# Antibody mutations against a DUF3592 domain-containing protein

The target is a DUF3592 domain-containing protein from Mycolicibacterium moriokaense: MVLLLLGALALLAAPWIRRRRGIGSDWVQGQLLVTGVSPRPDETGEQFVTVTGVINGPTVNEHVVYQQLAIDVDHWPTMGQLFPVMYKPSNPDNWTFAPSQG

The starting antibody Fv, numbered sequentially along each chain: VH: EVQLVESGGGLVQPGGSLRLSCAASGFTLSDYPIHWVRQAPGKGLEWVAYILPKIDYTSYADSVKGRFTISADTSKNTAYLQMNSLRAEDTAVYYCAREVSVILAGWYFGYWGQGTLVTVSS VL: DIQMTQSPSSLSASVGDRVTITCRASQSIKKFLAWYQQKPGKAPKLLIYSASTLQSGVPSRFSGSGSGTDFTLTISSLQPEDFATYYCQQAYSDPYTFGQGTKVEIK

Backbone model:
Amino acid sequence: MVLLLLGALALLAAPWIRRRRGIGSDWVQGQLLVTGVSPRPDETGEQFVTVTGVINGPTVNEHVVYQQLAIDVDHWPTMGQLFPVMYKPSNPDNWTFAPSQG
Amino acid sequence: EVQLVESGGGLVQPGGSLRLSCAASGFTLSDYPIHWVRQAPGKGLEWVAYILPKIDYTSYADSVKGRFTISADTSKNTAYLQMNSLRAEDTAVYYCAREVSVILAGWYFGYWGQGTLVTVSS
Amino acid sequence: DIQMTQSPSSLSASVGDRVTITCRASQSIKKFLAWYQQKPGKAPKLLIYSASTLQSGVPSRFSGSGSGTDFTLTISSLQPEDFATYYCQQAYSDPYTFGQGTKVEIK
């Protein structure tokens, strides 16, 4: 399980590493497992969601995080989703959703 | 309502410098990748750069690498494009753009500013 | 870098026509493909993302299909407001390249 996840993370990171030589920082790739999502509102357009989850990566195991952000209700996240993320090993609360696969 | 407003375009001589701004409202800038896309007069669209403001991660098109620097000031909810060593081929309308959603697998440009014109000419 | 090639570069059509525009990627981009509409003097407008998902507020006469390397935008019954230039864009990896555009003109 862990080896397959680490292998997938390495594949996701490879294009970024090759293109970012000499410019990058000590960010690493991880995976966010969504463990909680605020209810989807009935309104249209962008609405605030609170996403809670755990980040797994080379330097962390099940590091709990949350994020509040505006998301269009048509793209509301669901519990159990996995998202690629980038995080700082020194402070994994500093994280962001990763760019698309490459 | 999500809005992006570009500013800072103008006429500049080759070899000169110019700084573009992209003021964001209706969302928190640090939550989204911010892109610059340009369009030379009568030509198609060309992606230029993006920044992940939260972690200050940047990526550039080869045509601008080493000359342009994208940055963000999250306290002002504003992204910037510093353009140095400008060339005639950099003449374009410069748009800033935000993705539809960071949780989609792909990043698609759902929100665009009105654009700001940069003209590089002697 | 992933090259995006649109066909045709331009076309003339009448109101009510079915219009088809194709986009080919130089390598597989799975379904990471968007279509944009641009009118003169305006910013591009997102029509379709993830190859086939219609953006909110876009009329249902627009549809997208394809995966891998070959993608199609279809306008089922062309309307007067649809005369514009259309661009595809790959969202698979940076640089997030665009096709060269397809201009749709009144016949």
């Amino acid at each position: 399980m862990v080896l397959l996840l680490l292998g997938a993370l390495a594949l996701l990171a490879a294009p970024w590493i090759r293109r970012r030589r000499g410019i990058g920082s000590d960010w690493v790739q991880g995976q966010l497992l969504v463990t909680g999502v605020s209810p989807r509102p009935d309104e249209t357009g962008e609405q605030f969601v609170t996403v809670t989850g755990v980040i797994n990566g080379p330097t962390v195991n099940e590091h709990v995080v949350y994020q509040q952000l505006a998301i269009d209700v048509d793209h509301w996240p669901t519990m159990g989703q996995l998202f690629p993320v980038m995080y700082k090993p020194s402070n994994p609360d500093n994280w962001t959703f990763a760019p698309s696969q490459g | 309502e999500v809005q992006l407003v570009e500013s800072g375009g103008g006429l500049v001589q080759p070899g000169g410098s110019l700084r573009l701004s992209c003021a964001a409202s209706g969302f928190t800038l640090s939550d989204y990748p911010i892109h610059w896309v340009r369009q030379a007069p009568g030509k198609g669209l060309e992606w230029v750069a993006y920044i992940l403001p939260k972690i200050d991660y940047t990526s550039y098109a080869d045509s601008v690498k080493g000359r342009f620097t994208i940055s963000a000031d999250t306290s002002k909810n504003t992204a910037y494009l510093q353009m140095n060593s400008l060339r005639a081929e950099d003449t374009a309308v410069y748009y800033c753009a935000r993705e539809v959603s960071v949780i989609l697998a792909g990043w698609y440009f759902g929100y665009w500013g009105q654009g700001t014109l940069v003209t590089v000419s002697s | 870098d992933i090259q995006m090639t649109q066909s045709p570069s331009s076309l003339s059509a009448s109101v009510g026509d079915r219009v088809t525009i194709t986009c080919r990627a130089s390598q597989s981009i799975k379904k990471f493909l968007a279509w944009y509409q641009q009118k003169p003097g305006k910013a591009p407008k997102l029509l379709i993302y993830s190859a086939s998902t219609l953006q909110s507020g876009v009329p249902s006469r627009f549809s997208g299909s394809g995966s891998g390397t070959d993608f199609t935008l279809t306008i089922s019954s062309l309307q007067p407001e649809d005369f514009a230039t259309y661009y595809c864009q790959q969202a698979y990896s940076d640089p997030y390249t665009f096709g060269q555009g397809t201009k749709v003109e009144i016949k």

All structures and binding effects described here are computed predictions, and none has been measured.

## CDR-H2 and the neighboring loops

How does a variant with heavy Y57I, heavy Y111K and light P95D compare with the starting design, the first reference? It scores below it, with no reliable pose. In the reference, heavy Tyr57 lies against target Arg20, Trp27 and Met86, heavy Tyr111 hydrogen-bonds to target Glu46, and light Pro95 has no stable contact. Losing either tyrosine could explain the drop.

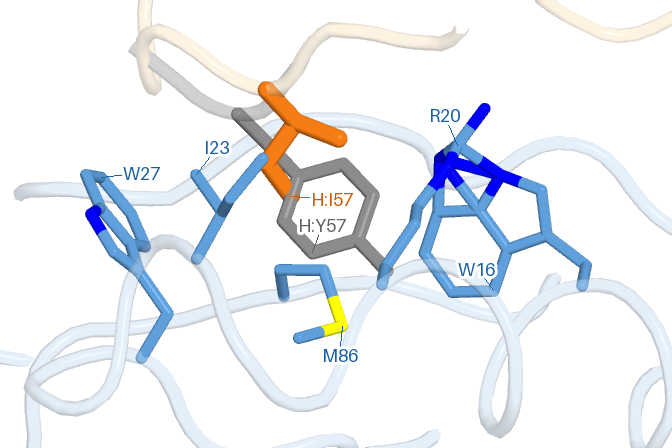
Heavy Y57I near target Arg20, Trp27 and Met86, with the old side chain gray, the new one orange and target residues blue. Each close-up shows one of several predicted models, with close polar atoms joined by dashes; a bond that most other predictions lack is treated as absent in the text.

What happens with heavy G106L, light Y92K and light Y96K? This variant falls below the reference and cannot be placed with confidence. Light Tyr92 rests on target Gly102 in the reference, while heavy Gly106 and light Tyr96 only graze target Ser100 and Pro99, respectively. Two flexible, charged lysines may be poor substitutes for flat rings.

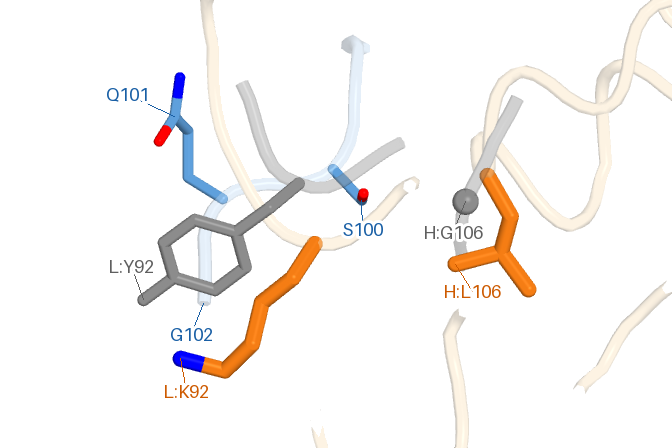
Light Y92K and heavy G106L near target Ser100, Gln101 and Gly102.

How do heavy L52F and light S93T fare together? They score far below the reference, leaving the pose uncertain. Heavy Leu52 only brushes target Thr96, Phe97 and Pro99, and light Ser93 skims target Arg19 and Gln101. Such faint contacts do not explain the loss.

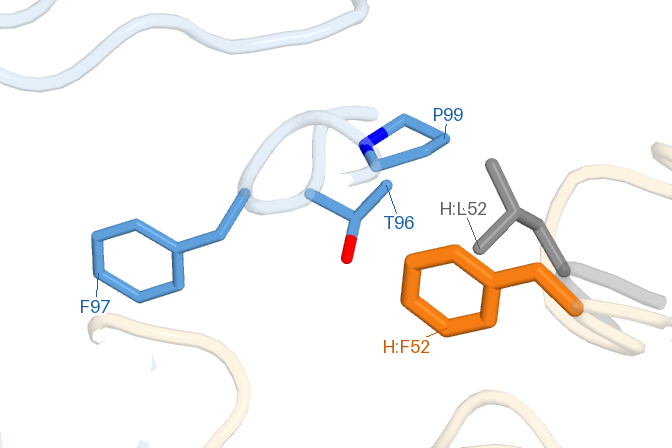
Heavy L52F near target Thr96, Phe97 and Pro99.

What about heavy L52Y, D56E and I103V? The variant scores below the reference, without a dependable pose. Heavy Asp56 has no lasting contact to lose, but heavy Ile103 in CDR-H3 nestles among target Ile71, His75, Pro77, Phe83 and Phe97. The shorter valine may underfill this largely hydrophobic patch, though a ring at heavy 52 is also a suspect.

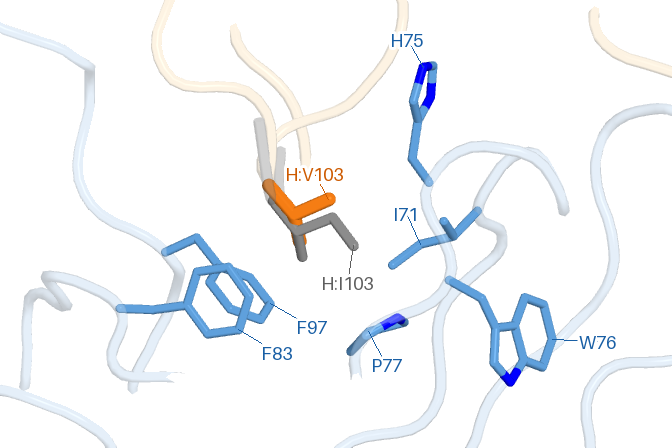
Heavy I103V among target Ile71, His75, Pro77, Phe83 and Phe97.

## Polar contacts and hydrophobic patches

What follows from light Y49K and D94E? The variant scores about level with the reference, which is retained. Light Tyr49, a framework residue, packs and hydrogen-bonds with target His75, whereas lysine only grazes target Asp72 and His75. Glutamate at light 94 loses the aspartate's salt bridge to target Arg19. New contacts may compensate: heavy Ile55 meets target Tyr87, heavy Tyr111 packs against target Glu46, and the heavy Gly106 backbone bonds to target Ser100.

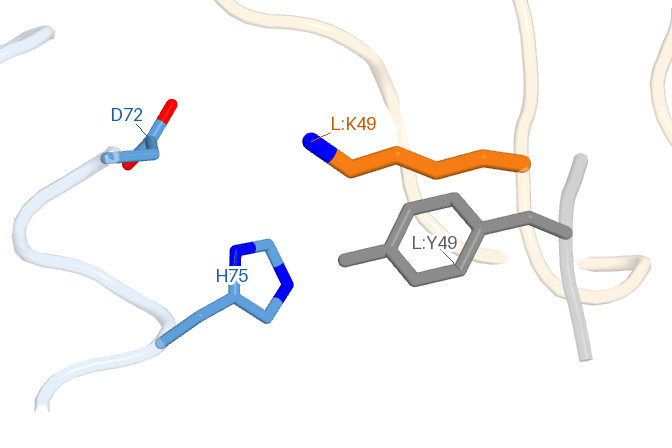
Light Y49K near target Asp72 and His75.

Where do heavy I55Y, heavy Y57D and light P95Y leave the design? It lands far below the reference, with no trustworthy pose. Heavy Ile55 and Tyr57 both cover target Trp27 and Met86 in the reference. Extra bulk at one position and a negative charge at the other plausibly suit this nonpolar surface badly.

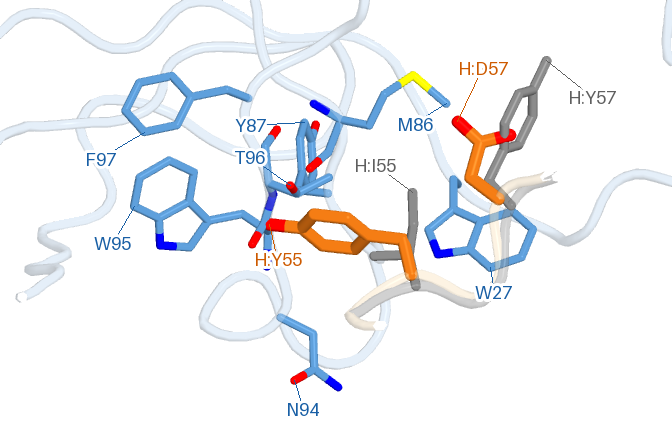
Heavy I55Y and Y57D, laid onto the reference pose, near target Trp27, Met86 and Thr96.

What is the effect of heavy T58I with R98V? The pair scores far below the reference, and its placement is unresolved. Heavy Thr58 has no regular partner, but heavy Arg98 forms a salt bridge with target Glu46. Valine cannot replace that charge pairing, making it the likelier cause.

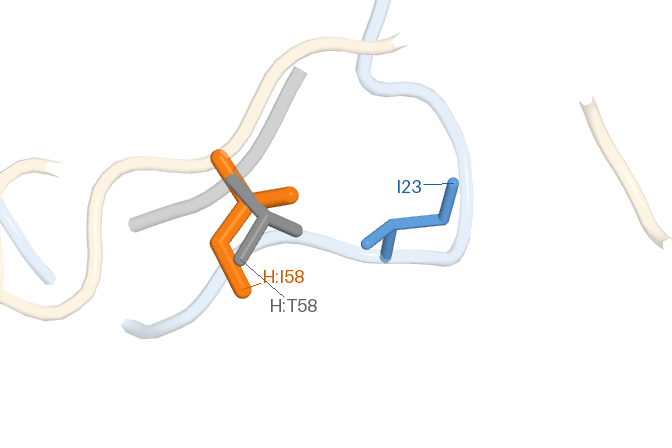
Heavy T58I, laid onto the reference pose, near target Ile23.

How does the combination of heavy D31F, heavy I103E and light S93T perform? Its score is far below the reference's, and no convincing pose emerges. Phenylalanine cannot make the hydrogen bond from heavy Asp31 to target Gln67. Glutamate at heavy 103 would also put a charge into the hydrophobic patch around target Phe83 and Phe97, which is probably costly.

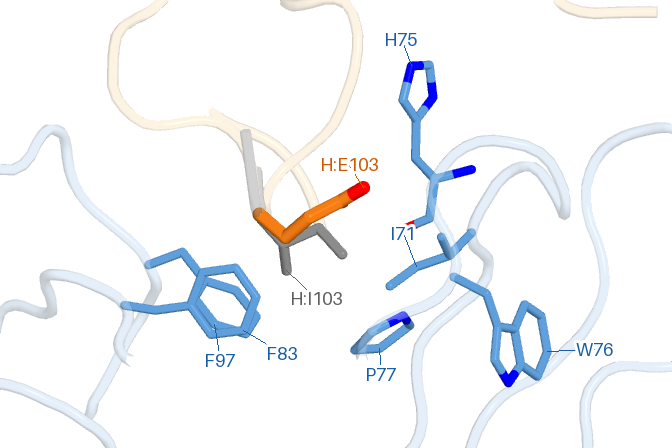
Heavy I103E among target Ile71, Pro77, Phe83 and Phe97.

## CDR-H3 and heavy position 57

What does heavy S101Y do alone? It scores above the reference and replaces it. Serine packs only against target His75, while tyrosine also reaches target Asp72. Elsewhere, heavy Ile55 gains target Tyr87 and heavy Ile103 loses target His75. This mutation earns the credit, probably because its ring covers more surface.

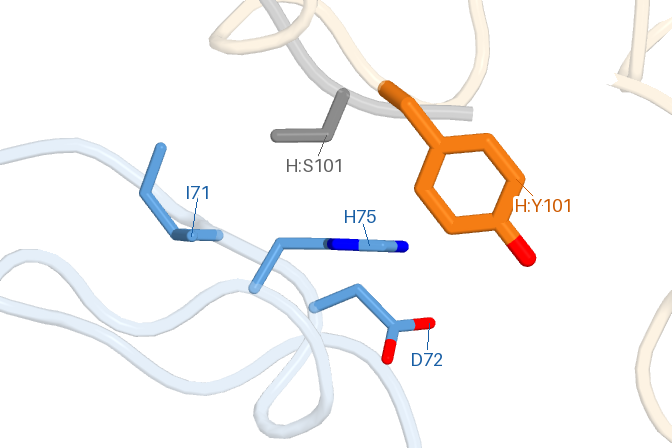
Heavy S101Y near target Ile71, Asp72 and His75.

With heavy Tyr101 in the reference, how do heavy Y57F, Y101R and G106D fare? They score below it. Phenylalanine keeps target Trp27 and Met86 but lacks the hydroxyl with which heavy Tyr57 now bonds to target Arg20. Heavy Arg101 trades the ring's packing for contact with target Ile71 and a backbone bond to target Asp72, while heavy Asp106 merely skims target Ser100. Heavy Val102 and Ile103 both leave target Phe97, which may contribute to the decline.

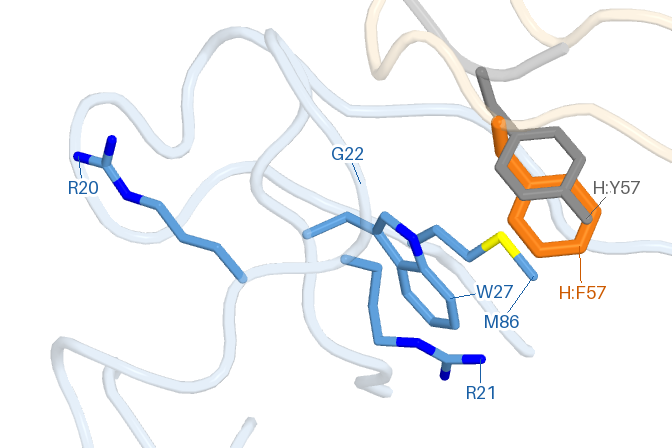
Heavy Y57F near target Arg20, Trp27 and Met86.

And heavy Y57M, heavy W107F and light S93T? This variant scores above the reference, so all three mutations carry forward. Flexible heavy Met57 gives up the bond to target Arg20 but adds target Trp16 to its packing on Trp27 and Met86. Light Thr93 now bonds to target Arg20, and heavy Phe107 keeps the tryptophan's contact with target Pro99. The pose shifts, pairing heavy Asp56 with target Lys88 and separating heavy Lys54 from target Gln67. No single mutation can be credited, and S93T also appears in two lower-scoring variants.

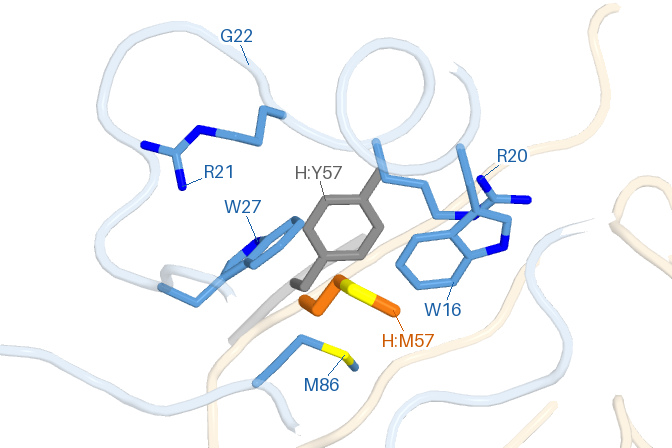
Heavy Y57M near target Trp16, Arg20, Trp27 and Met86.

## CDR-H2 and CDR-L3

How does this reference respond to heavy I55K and T58N? The variant scores far below it and has no credible pose. Heavy Thr58 only brushes target Arg20, but heavy Ile55 now sits among target Trp27, Met86, Tyr87, Lys88, Trp95 and Thr96. A lysine there would probably be partly buried beside another positive charge.

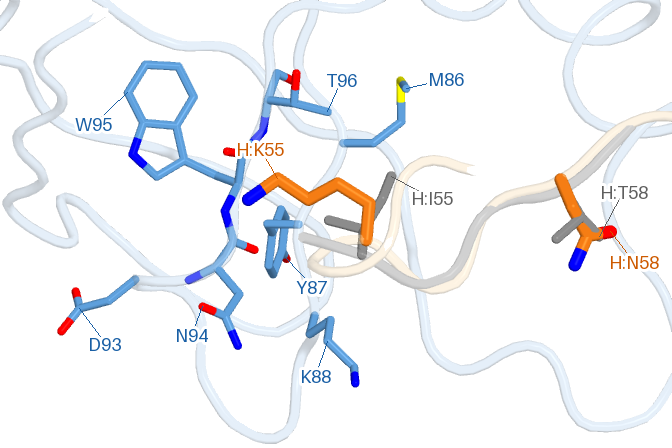
Heavy I55K and T58N, laid onto the reference pose, near target Met86, Lys88 and Trp95.

What do light Y49N and D94Y bring? The score drops far below the reference, and the pose is in doubt. In the reference, light Tyr49 now packs and hydrogen-bonds with target Asp72, and light Asp94 forms a salt bridge with target Arg20. Asparagine may be too short for the first role, and tyrosine lacks the charge for the second.

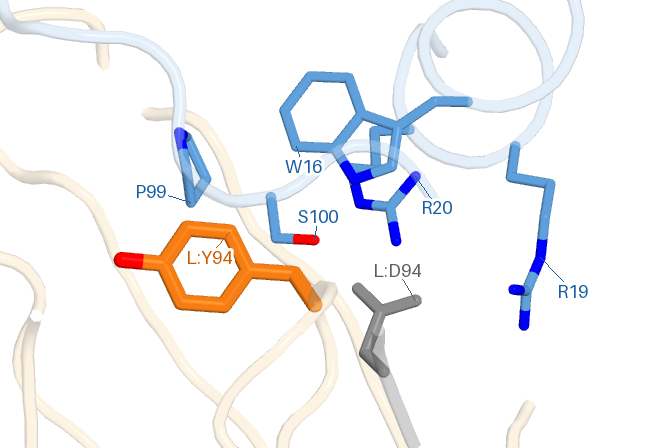
Light D94Y, laid onto the reference pose, near target Trp16, Arg19 and Arg20.

How about heavy M57L with light Y92N and D94V? Together they score far below the reference, with no settled pose. Branched leucine may fit target Trp16, Trp27 and Met86 less well than methionine. The variant also removes the light Tyr92 ring from target Gly102 and the charge facing target Arg20, so the cause is ambiguous.

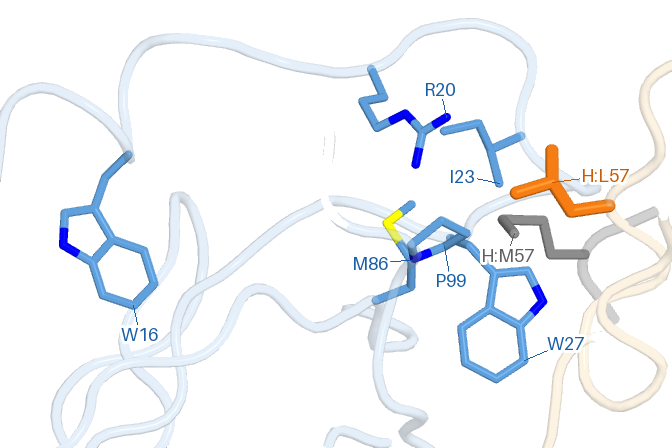
Heavy M57L near target Trp16, Trp27 and Met86.

What does light D94E do by itself? It scores far below the reference. Although glutamate keeps the charge, the salt bridge to target Arg20 disappears. The pose shifts, parting heavy Asp56 from target Lys88 and heavy Met57 from target Trp16. Side-chain length seems to matter in this setting, whereas the same mutation alongside light Y49K left the starting design's score about unchanged.

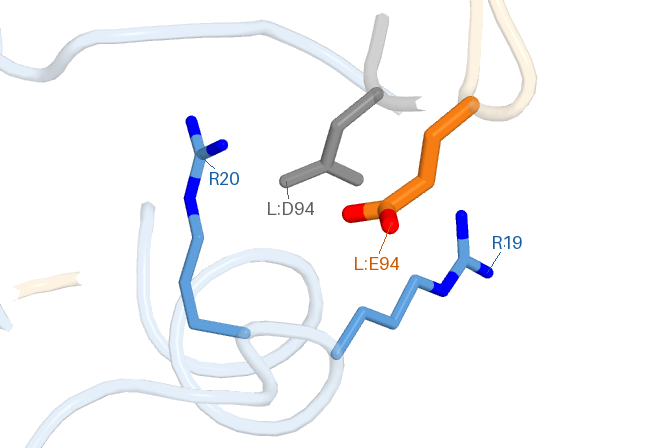
Light D94E near target Arg19 and Arg20.

## The heavy loops along the target's strands

Where does heavy Y101S with light D94V stand? It scores far below the reference and yields no clear pose. In the reference, heavy Tyr101 now packs against target Leu69, Ile71 and Phe97, which serine could hardly cover. Valine also removes the salt bridge to target Arg20, so both mutations probably cost something.

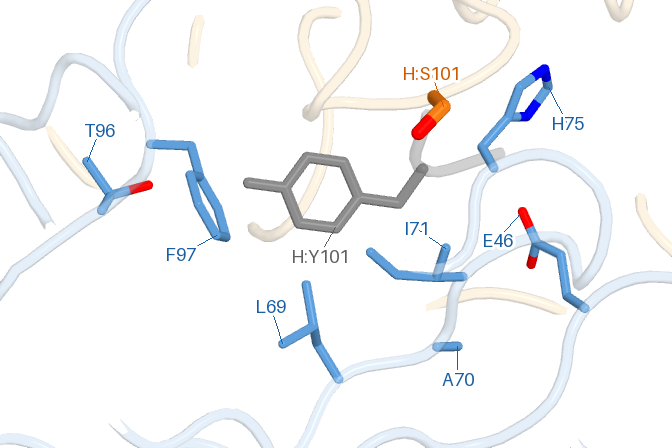
Heavy Y101S near target Leu69, Ile71 and Phe97.

What comes of heavy I55L, heavy L104Y and light Y49F? The variant scores far below the reference, its position uncertain. Leucine branches differently from heavy Ile55, and tyrosine is bulkier than heavy Leu104, which rests on target Phe83 and Pro84. Phenylalanine at light 49 lacks the hydroxyl that bonds to target Asp72. Any of these changes could spoil the fit.

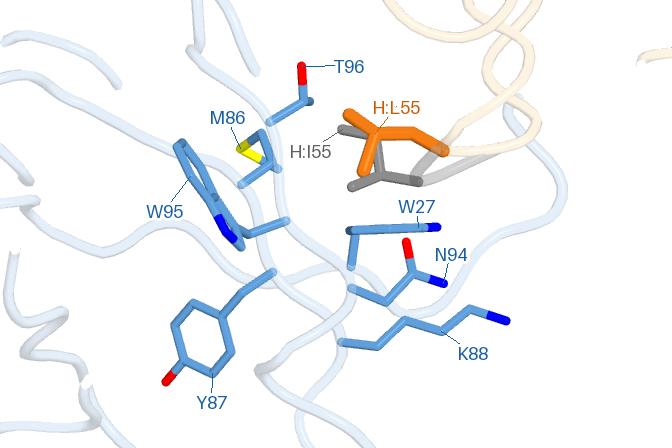
Heavy I55L near target Trp27, Met86, Trp95 and Thr96.

How do heavy L52R and E99A compare? They score above the reference, and both are kept. Heavy Leu52 only grazes target Met86 and Thr96, whereas the long, polar arginine hydrogen-bonds to that threonine. Heavy 99 barely reaches target Glu46 either way, though alanine may relieve repulsion between the acids. The pose shifts: heavy Asp31 and Tyr32 gain packing on target Phe48, while heavy Ile55 leaves target Met86. Neither mutation is tested alone.

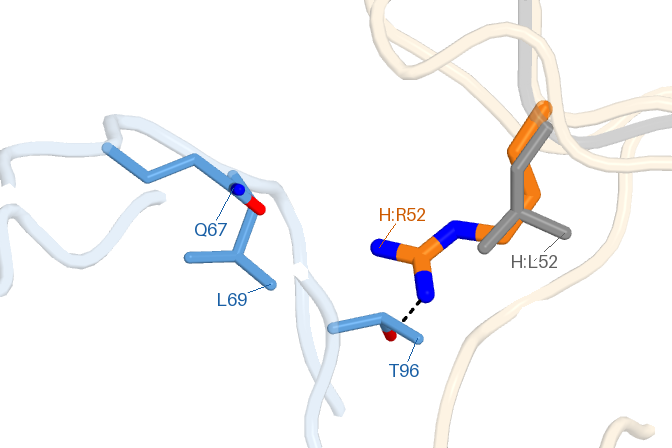
Heavy L52R, with the old binder laid onto the new pose, near target Gln67, Leu69 and Thr96.

## The whole interface

The best design carries heavy L52R, Y57M, E99A, S101Y and W107F, plus light S93T. It scores far above the starting design and has a confidently predicted interface.

Its sequence is: VH: EVQLVESGGGLVQPGGSLRLSCAASGFTLSDYPIHWVRQAPGKGLEWVAYIRPKIDMTSYADSVKGRFTISADTSKNTAYLQMNSLRAEDTAVYYCARAVYVILAGFYFGYWGQGTLVTVSS VL: DIQMTQSPSSLSASVGDRVTITCRASQSIKKFLAWYQQKPGKAPKLLIYSASTLQSGVPSRFSGSGSGTDFTLTISSLQPEDFATYYCQQAYTDPYTFGQGTKVEIK

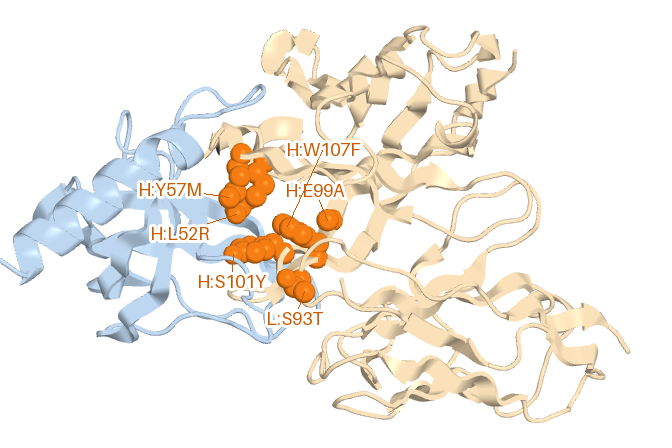
The final complex, with the target pale blue, the binder pale orange and side chains that differ from the start as orange spheres.

For this target, the predictions favor a hydrophobic CDR-H3 core: heavy Tyr101 against target Leu69, Ile71 and Phe97, heavy Ile103 against target Ile71, Pro77, Phe83 and Phe97, and heavy Leu104 against target Phe83 and Pro84. Tyrosine at heavy 101 is the only gain shown in isolation. In CDR-H2, the predictions favor nonpolar heavy Ile55 and Met57 over target Trp27, with heavy Arg52 bonding to target Thr96.

Around this core, the modelled interface pairs opposite charges, heavy Arg98 with target Glu46 and heavy Asp56 with target Lys88, while light Tyr92 and Thr93 bond to target Ser100. Every variant altering light Asp94 scores far lower while it pairs with target Arg20, although that bridge is not among the final contacts.

The predictions argue against charges at heavy 55, 57 or 103, rings at heavy 52, shrinking heavy 101 or 103, and removing the charge at heavy 98. These warnings come from combined mutations, so each remains an inference.